Fitting a minibinder to an HTH hxlR-type domain-containing protein

A protein surface that mixes hydrocarbon with polar groups sets a binder two tasks at once: covering the nonpolar side chains, and replacing the hydrogen bonds that polar groups lose when water is displaced. The site on this target, an HTH hxlR-type domain-containing protein, posed that problem across its helices and adjoining loops.

The target sequence was: MNAIALFPPPPSLEGPFDATKCPVRDVLDQIGDKWTLLILLTLIPGPSRFSAIQRAVPDISKRMLTQTLRNLERNGMITRKVYATKPPSVEYALAKLGVALLGPVSQLLNWAGEHHADIRTARERFDRAQTAGLMEANDPIA

The starting minibinder, 89 residues long, was: SLITKEQARRIIKAARKAKKQGVKDAKEEYKAMVKRVKETSKTPEFDMSEKELALFFKVLYEAYKLAVVIHKDAFESRARIARELAAAN

Predicted starting complex, target first:
């Protein structure tokens, strides 16, 4: 199987949109950012202000949060609502397309929970093999 | 270089305490998020279907289960490492 034939990369010199591009790559580019998925999860309980989202994801910078929210809105995953309060308040909420994405996200979370110990065990086995290989390389006796 | 058996016991005790706190925090956050979803679902502005609402609860539950698994696995890993370091002599 040729992965490039199934998932062709976009041409580097073309614009940001081309209807002939692989939609799987486009979706992966959008959801492969951990900030994107974390922010969508924070919006499940209801609309949230920028500061509330930042408190829920404390390791995100204000610049990154701004960029991620803008991208999510541009891709139709969230809506931005302005309320006529004094001063005006802004809230972000899941849009229908963002809610639909939660189906695949739920399956990913389930997979992660089922296999977390397996992943840790594999990492530990790899680390032990690196240590054993280092010891064998330093042992002068064959 | 290596640790004593008493140092290992202290490390394991601290790791167990951290696990218990992490699981408690995850449970409290899960309950708070479920409560908020239920409150939001009763507002006139709520326009999600019954299927979409069920998906909200499913995702929250899966996130909670994952958090519990992560805390339990972190404890088991720390406890095993501490015992190995104490037994390396």
């Amino acid at each position: 199987m040729n992965a490039i034939a199934l998932f062709p990369p976009p041409p580097s010199l073309e614009g940001p949109f081309d209807a002939t591009k692989c939609p799987v790559r486009d979706v992966l580019d959008q959801i492969g950012d951990k900030w994107t998925l974390l922010i969508l999860l924070t919006l499940i309980p209801g609309p949230s202000r920028f500061s509330a989202i930042q408190r829920a994801v404390p390791d995100i910078s204000k610049r990154m949060l701004t960029q991620t929210l803008r991208n999510l809105e541009r891709n139709g995953m969230i809506t931005r609502k302005v309320y006529a309060t004094k001063p005006p308040s802004v809230e972000y909420a899941l849009a229908k397309l963002g809610v639909a994405l939660l189906g695949p996200v739920s399956q990913l979370l389930n997979w992660a929970g089922e296999h977390h110990a397996d992943i840790r065990t594999a990492r530990e086995r790899f680390d032990r093999a690196q240590t054993a290989g280092l010891m064998e390389a330093n042992d002068p006796i064959a | 270089s290596l640790i004593t058996k008493e140092q290992a016991r202290r490390i394991i005790k601290a790791a167990r305490k951290a696990k218990k706190q992490g699981v408690k925090d995850a449970k409290e956050e899960y309950k708070a998020m479920v409560k908020r979803v239920k409150e939001t679902s009763k507002t006139p502005e709520f326009d999600m279907s019954e299927k979409e609402l069920a998906l909200f609860f499913k995702v929250l539950y899966e996130a909670y289960k994952l958090a519990v698994v992560i805390h339990k696995d972190a404890f088991e890993s720390r406890a095993r490492i501490a015992r190995e370091l104490a037994a390396a002599n």

All structures and outcomes here were computed by a structure prediction model rather than measured, and real binding may differ. In each round, changes were made to the best binder so far, called the working design, and the variant was compared with it.

Round 1 made the change F56M in the binder's second helix. The starting design could not be placed reliably on the target, so F56 had no assignable contacts. The change was expected to help greatly, and the variant became the working design. M56 lay against target I44 and V99. A flexible, unbranched methionine could probably adapt to this nonpolar patch more readily than a rigid ring.

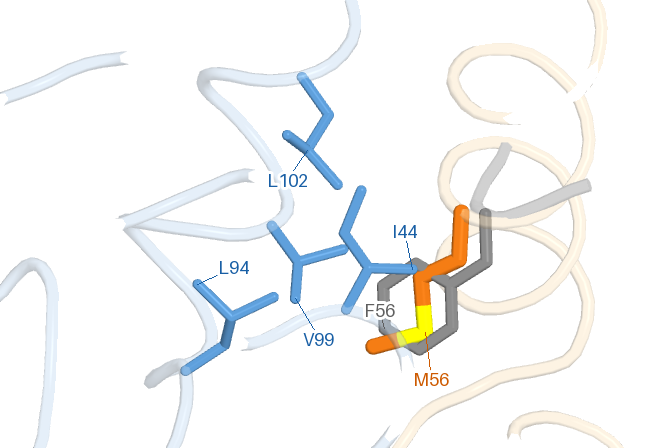
F56M is shown with the old side chain in gray, the new one in orange, and target I44, L94, V99 and L102 in blue. Only one of the repeated predictions is pictured each time, with dashes for its possible hydrogen bonds; the text follows the consensus of the predictions, so the two can differ.

Round 2 tried V59W+D73Y in the second helix. V59 had rested on target I44, L102 and S106, and D73 on target H116 and A117. The pair was expected to hurt badly and was dropped. The binder no longer had a dependable placement. Tryptophan may have overfilled the space that valine occupied, though the tyrosine could also have contributed.

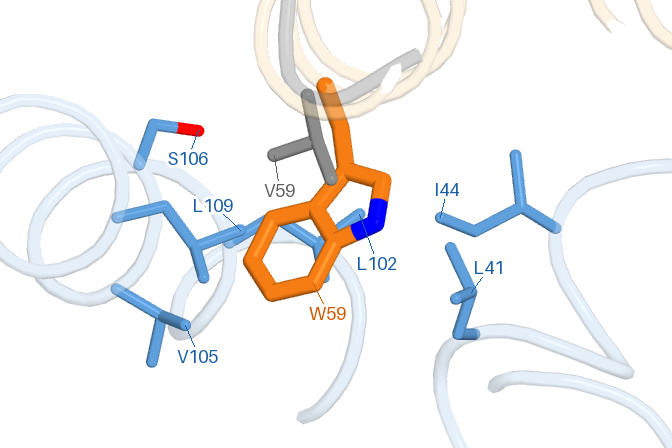
V59W is shown with target L41, I44, L102, V105, S106 and L109.

Round 3 combined V37Y+D47W. V37, in the first helix, had touched target I44, while D47, in the binder's loop, had made a backbone hydrogen bond to target K96. These changes were expected to hurt severely, and neither was kept. The model could not settle on a complex, leaving no new contacts to examine. Crowding by one or both rings was a plausible cause.

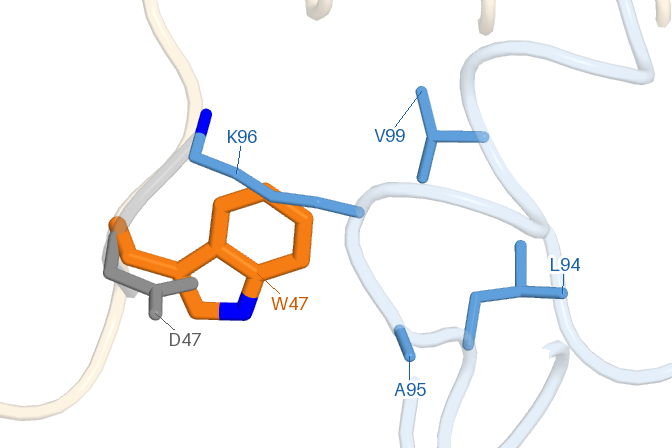
D47W appears beside target L94, A95, K96 and V99.

Round 4 tested E52Y in the second helix, where glutamate had lain against target K96 and V99 and formed a salt bridge with the lysine. The change was expected to hurt and was set aside. Y52 touched target K96, V99 and A100, but the salt bridge was gone, as was binder D47's backbone hydrogen bond. The ring's packing apparently did not make up for losing a polar link from position 52 to K96.

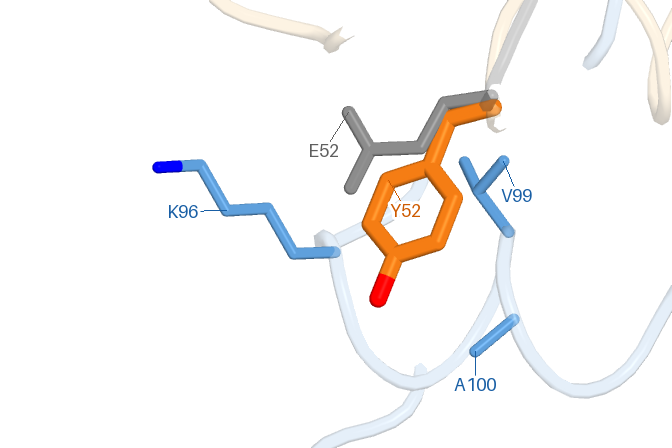
E52Y is drawn with target K96, V99 and A100.

Round 5 introduced D47G+M56V, altering the loop residue bonded to target K96 and the methionine covering target I44 and V99. Together they were expected to hurt greatly, so the working design stood. No reliable arrangement emerged. Valine may have been too short to cover the patch, or glycine may have made the loop too mobile.

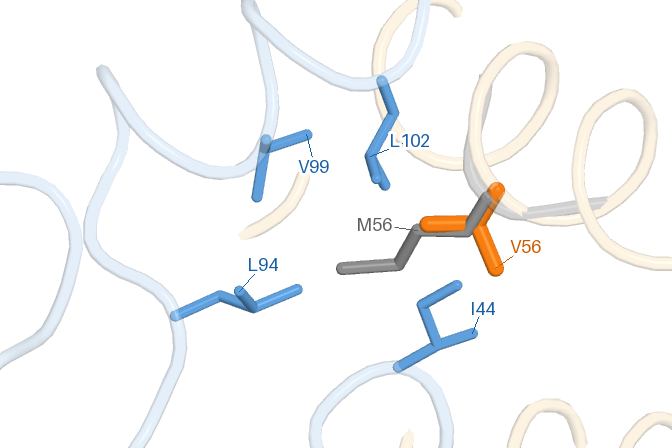
M56V is shown near target I44, L94, V99 and L102.

Round 6 made M33N+M48K. M33, in the first helix, had touched target P45, and M48, in the loop, had rested on target K96 and V99. The pair was expected to help, and both changes were carried forward. The new residues kept those contacts, and K48 added a hydrogen bond to the backbone of target L94. Elsewhere, binder R36 reached target G46 and the P47 backbone, and binder E62 bonded to target S106, although binder K58, L66 and V69 lost some packing. Lysine plausibly suited the site by combining a hydrocarbon stem with a polar tip, but neither change was tested alone.

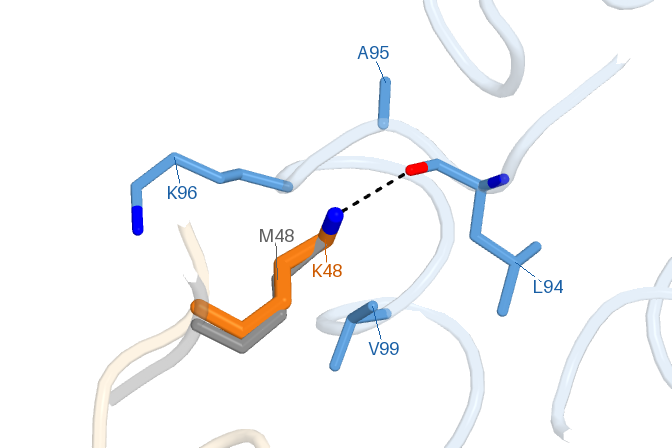
M48K appears with target L94, A95, K96 and V99.

Round 7 replaced two acids in the second helix through E62R+D73L. E62 had hydrogen-bonded to target S106 and N110 and touched L109, while D73 had bonded to target H116 and formed a salt bridge with R120. This combination was expected to hurt and was discarded. R62 still bonded to S106 but no longer to N110, and L73 merely lay against target H116, A117 and R120. The loss of polar partners at either position could have been responsible.

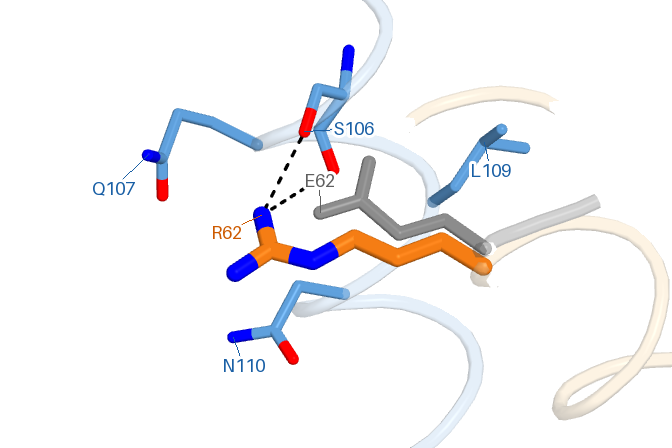
E62R is shown with target S106, Q107, L109 and N110.

Round 8 tried E52Q, removing the charge from the residue that paired with target K96 and touched V99. It was expected to make little difference, and the working design kept E52. Q52 stayed on V99 and hydrogen-bonded to the K96 backbone. Binder D47 traded its bond to K96 for simple contact, and binder K48 lost its packing there. The salt bridge therefore seemed dispensable when another polar link took its place, something tyrosine had not supplied.

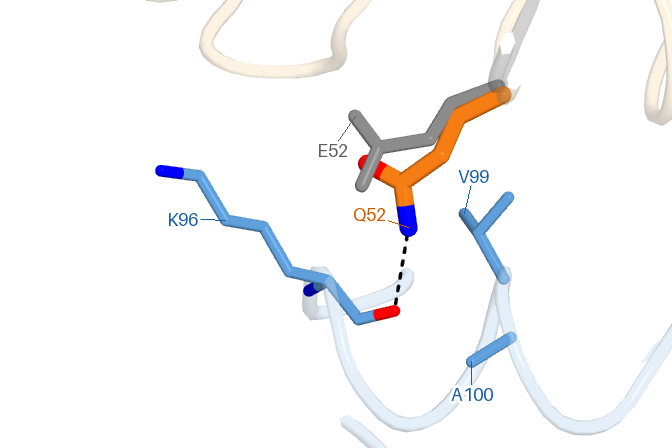
E52Q is drawn beside target K96, V99 and A100.

Round 9 placed neighboring rings in the second helix with E62F+A63F. E62 had bonded to target S106 and N110 and rested on L109, which A63 only grazed. The changes were expected to hurt and were not retained. F62 covered the same target residues without hydrogen bonds, F63 reached target L41 and L109, and packing increased farther along the helix. Covering polar groups without bonding to them may have cost more than the added contact returned.

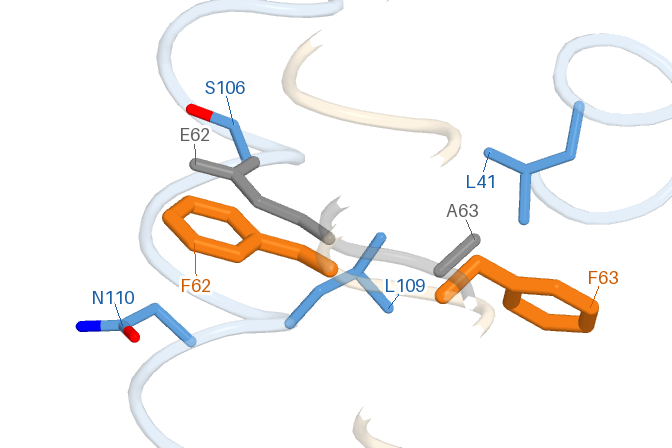
E62F+A63F is shown with target L41, S106, L109 and N110.

Round 10 made E52D+R80G in the second helix. E52 had formed a salt bridge with target K96, and R80 another with target E124. Expected to hurt, the pair was left behind. D52 touched only target V99, G80 had no stable contact, and binder E62 lost its hold on target S106, despite some added packing elsewhere. Aspartate was probably too short to reach K96, but its effect could not be separated from that of losing the arginine.

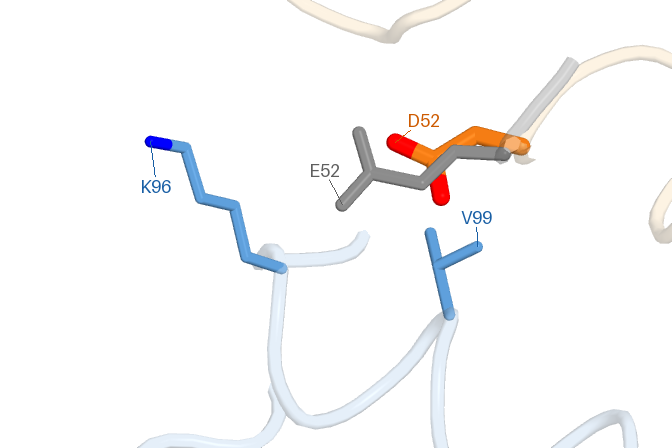
E52D appears next to target K96 and V99.

Round 11 tested K58V, at a second-helix position that only brushed target S106. The change was expected to hurt, so lysine stayed. V58 was just as peripheral, but binder E62 lost its hydrogen bonds to target S106 and N110, while binder L66, V69 and I70 gained packing. Valine branches close to the backbone and is less suited to helices, so it may have altered how this helix sat on the target.

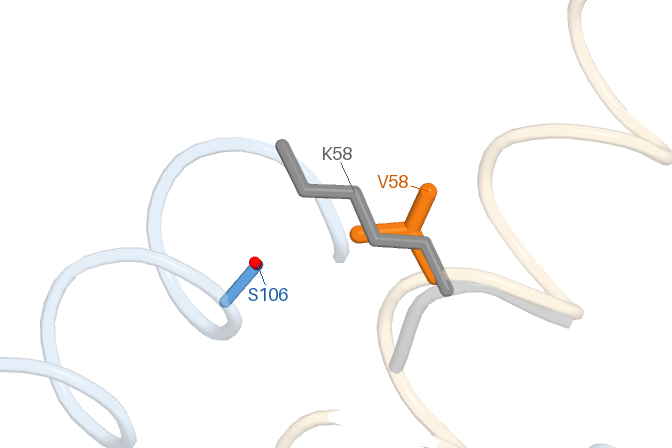
K58V is shown with target S106.

Round 12 combined L55F+K58R. L55, in the second helix, had nestled against target L102 and G103, while K58 skimmed target S106. The variant was expected to hurt binding greatly and was rejected. F55 touched target A100 and G103 but not L102, and R58 remained marginal. Binder K48 lost its packing on target K96, and binder E62 its bond to S106. Since glycine lets another helix approach closely, a ring over G103 may have acted as a wedge.

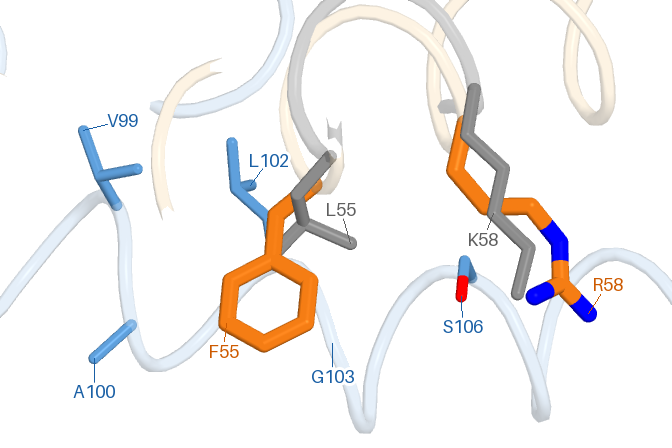
L55F+K58R is drawn with target V99, A100, L102, G103 and S106.

Round 13 tried S49T+L55F. S49, in the binder's loop, had scarcely met target K96, and L55 again started on target L102 and G103. This pair was also expected to hurt badly and was dropped. T49 stayed peripheral, and F55 touched target A100, L102 and G103, yet the same K48 and E62 contacts disappeared. Two similar results with different companion changes pointed to phenylalanine as the likely cause, even when it reached L102.

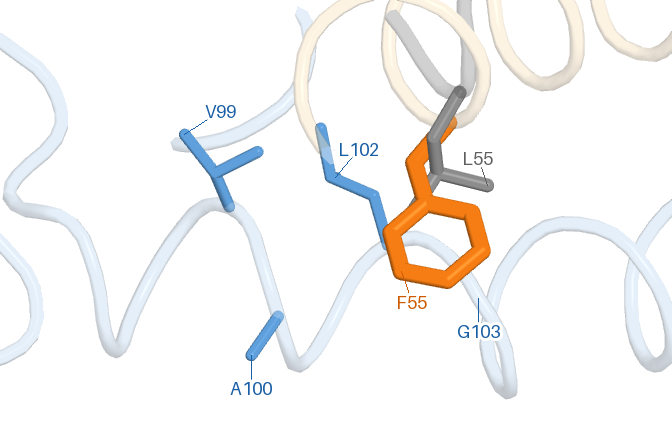
L55F appears with target V99, A100, L102 and G103.

Round 14 made R36L+L55I. R36, in the first helix, had lain on target P45 and G46 and bonded to the P47 backbone, while L55 had covered target L102 and G103. The changes were expected to hurt, and the working design stood. L36 touched only P45, I55 met target V99 and L102 but left G103, and binder E62 lost its bond to target S106. Either isoleucine's different branching or the missing arginine contacts could have accounted for this.

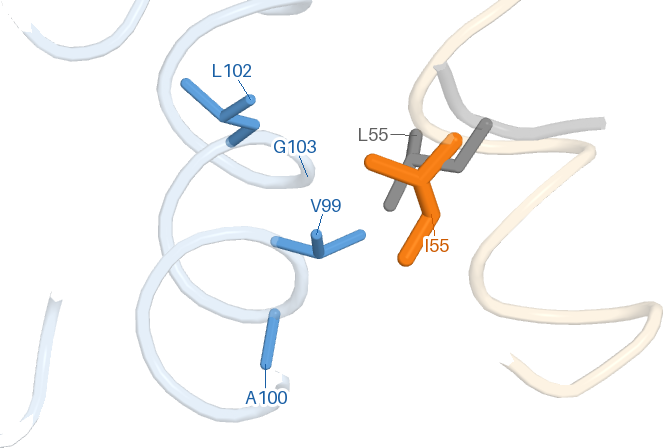
L55I is shown beside target V99, A100, L102 and G103.

Round 15 paired R36L+V37L. R36 had engaged the target loop from P45 to P47, and V37 had touched target I44 and P45. The pair was expected to help and entered the working design. L36 rested on P45, L37 kept both of valine's partners, and binder L60 now reached P45 too. The leucines, which favor helices, may have completed a nonpolar cluster around the proline. The result also suggested that L55I had been the liability in round 14.

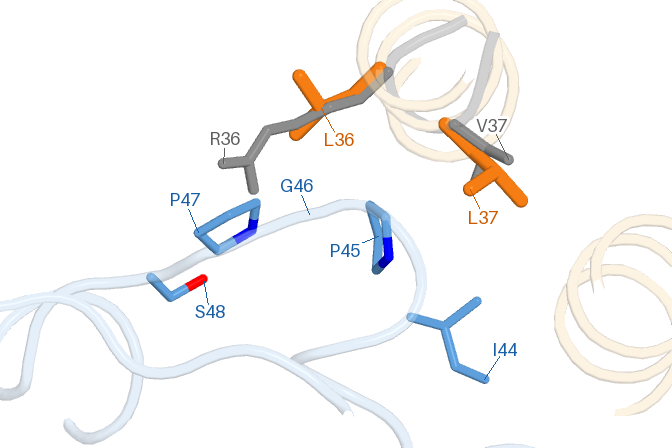
R36L+V37L is drawn with target I44, P45, G46, P47 and S48.

Round 16 tested K58Q+D73L. K58 had only grazed target S106, whereas D73 had a hydrogen bond to target H116 and a salt bridge to R120. These changes were expected to hurt severely and were not kept. Q58 remained marginal, L73 touched only H116, and binder L60 and E62 lost contact with target P45 and S106, respectively. Leucine could not replace aspartate's polar bonds, which probably mattered, although round 11 had shown that position 58 could be sensitive too.

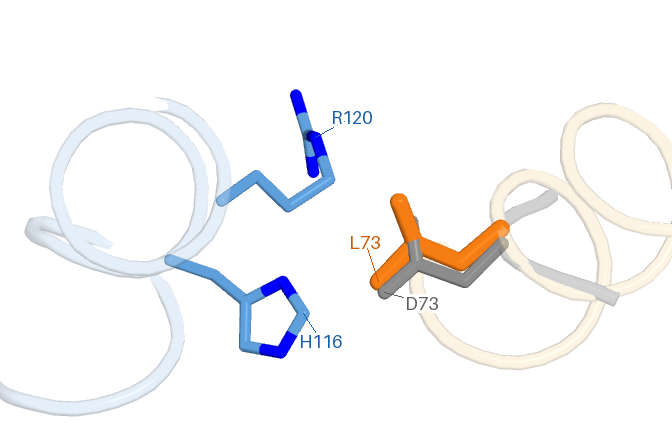
D73L is shown with target H116 and R120, with the old binder laid onto the new pose.

Round 17 introduced K48V+L55Y. K48 had bonded to the backbone of target L94 and lain along K96 and V99, and L55 had sat on target L102 and G103. The combination was expected to hurt greatly and was discarded. V48 retained only V99 and Y55 only G103. Binder M56 and K58 gained some packing, but E62 lost its bonds to target S106 and N110. A ring at position 55 had probably displaced the helix again, perhaps compounded by the shorter loop side chain.

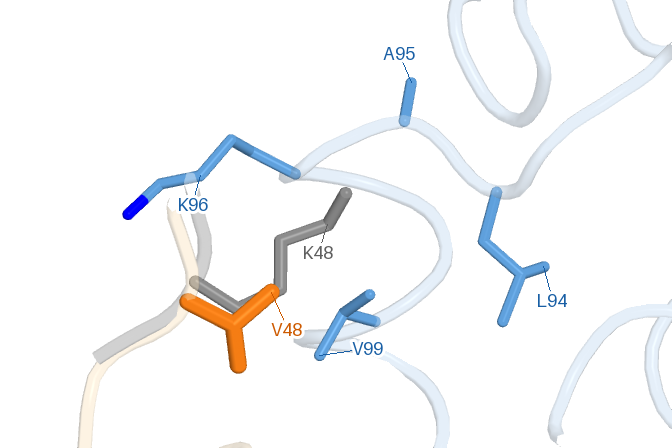
K48V appears with target L94, A95, K96 and V99.

The best design overall was that of round 15, carrying M33N+R36L+V37L+M48K+F56M. Relative to the start, these changes were together expected to help greatly, and the interface was predicted with confidence.

Its sequence was: SLITKEQARRIIKAARKAKKQGVKDAKEEYKANVKLLKETSKTPEFDKSEKELALMFKVLYEAYKLAVVIHKDAFESRARIARELAAAN

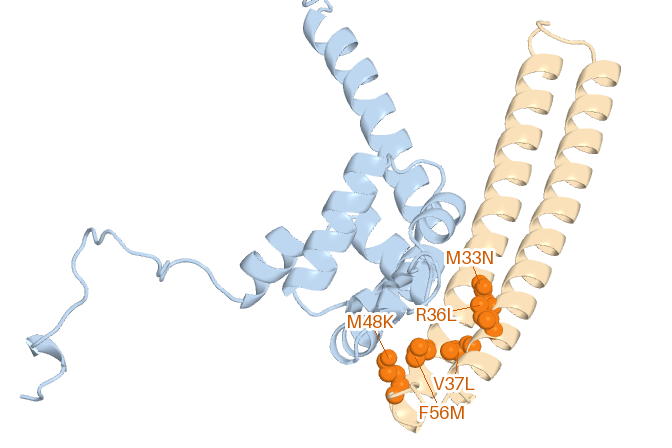
The whole final complex is shown with the target in pale blue, the binder in pale orange, and side chains that differ from the start as orange spheres.

For this target, the predictions favored a nonpolar center built from medium-sized side chains. Binder M56 covered target I44 and V99, and was the only improvement traced to a single change. Beside it, binder L55 fitted against target L102 and G103, V59 spanned target I44, L102 and S106, and binder L36, L37 and L60 gathered around target I44 and P45.

Around that center, the predictions favored polar groups that could reach a partner. Lysine at binder position 48 bonded to the target L94 backbone, and either glutamate or glutamine at 52 engaged target K96. Binder E62 bonded to target S106 and N110, and D73 to target H116 and R120. The E62 bond to S106 vanished in many poorer variants, making it a useful sign of how the helix was seated.

The predictions argued against phenylalanine at binder position 56, tyrosine at 52 and valine at 58. On the less direct evidence of paired changes, they also disfavored aromatic rings or isoleucine at 55, valine at 56, bulky rings elsewhere along the interface, and giving up the acids at 62 and 73 in exchange for more packing.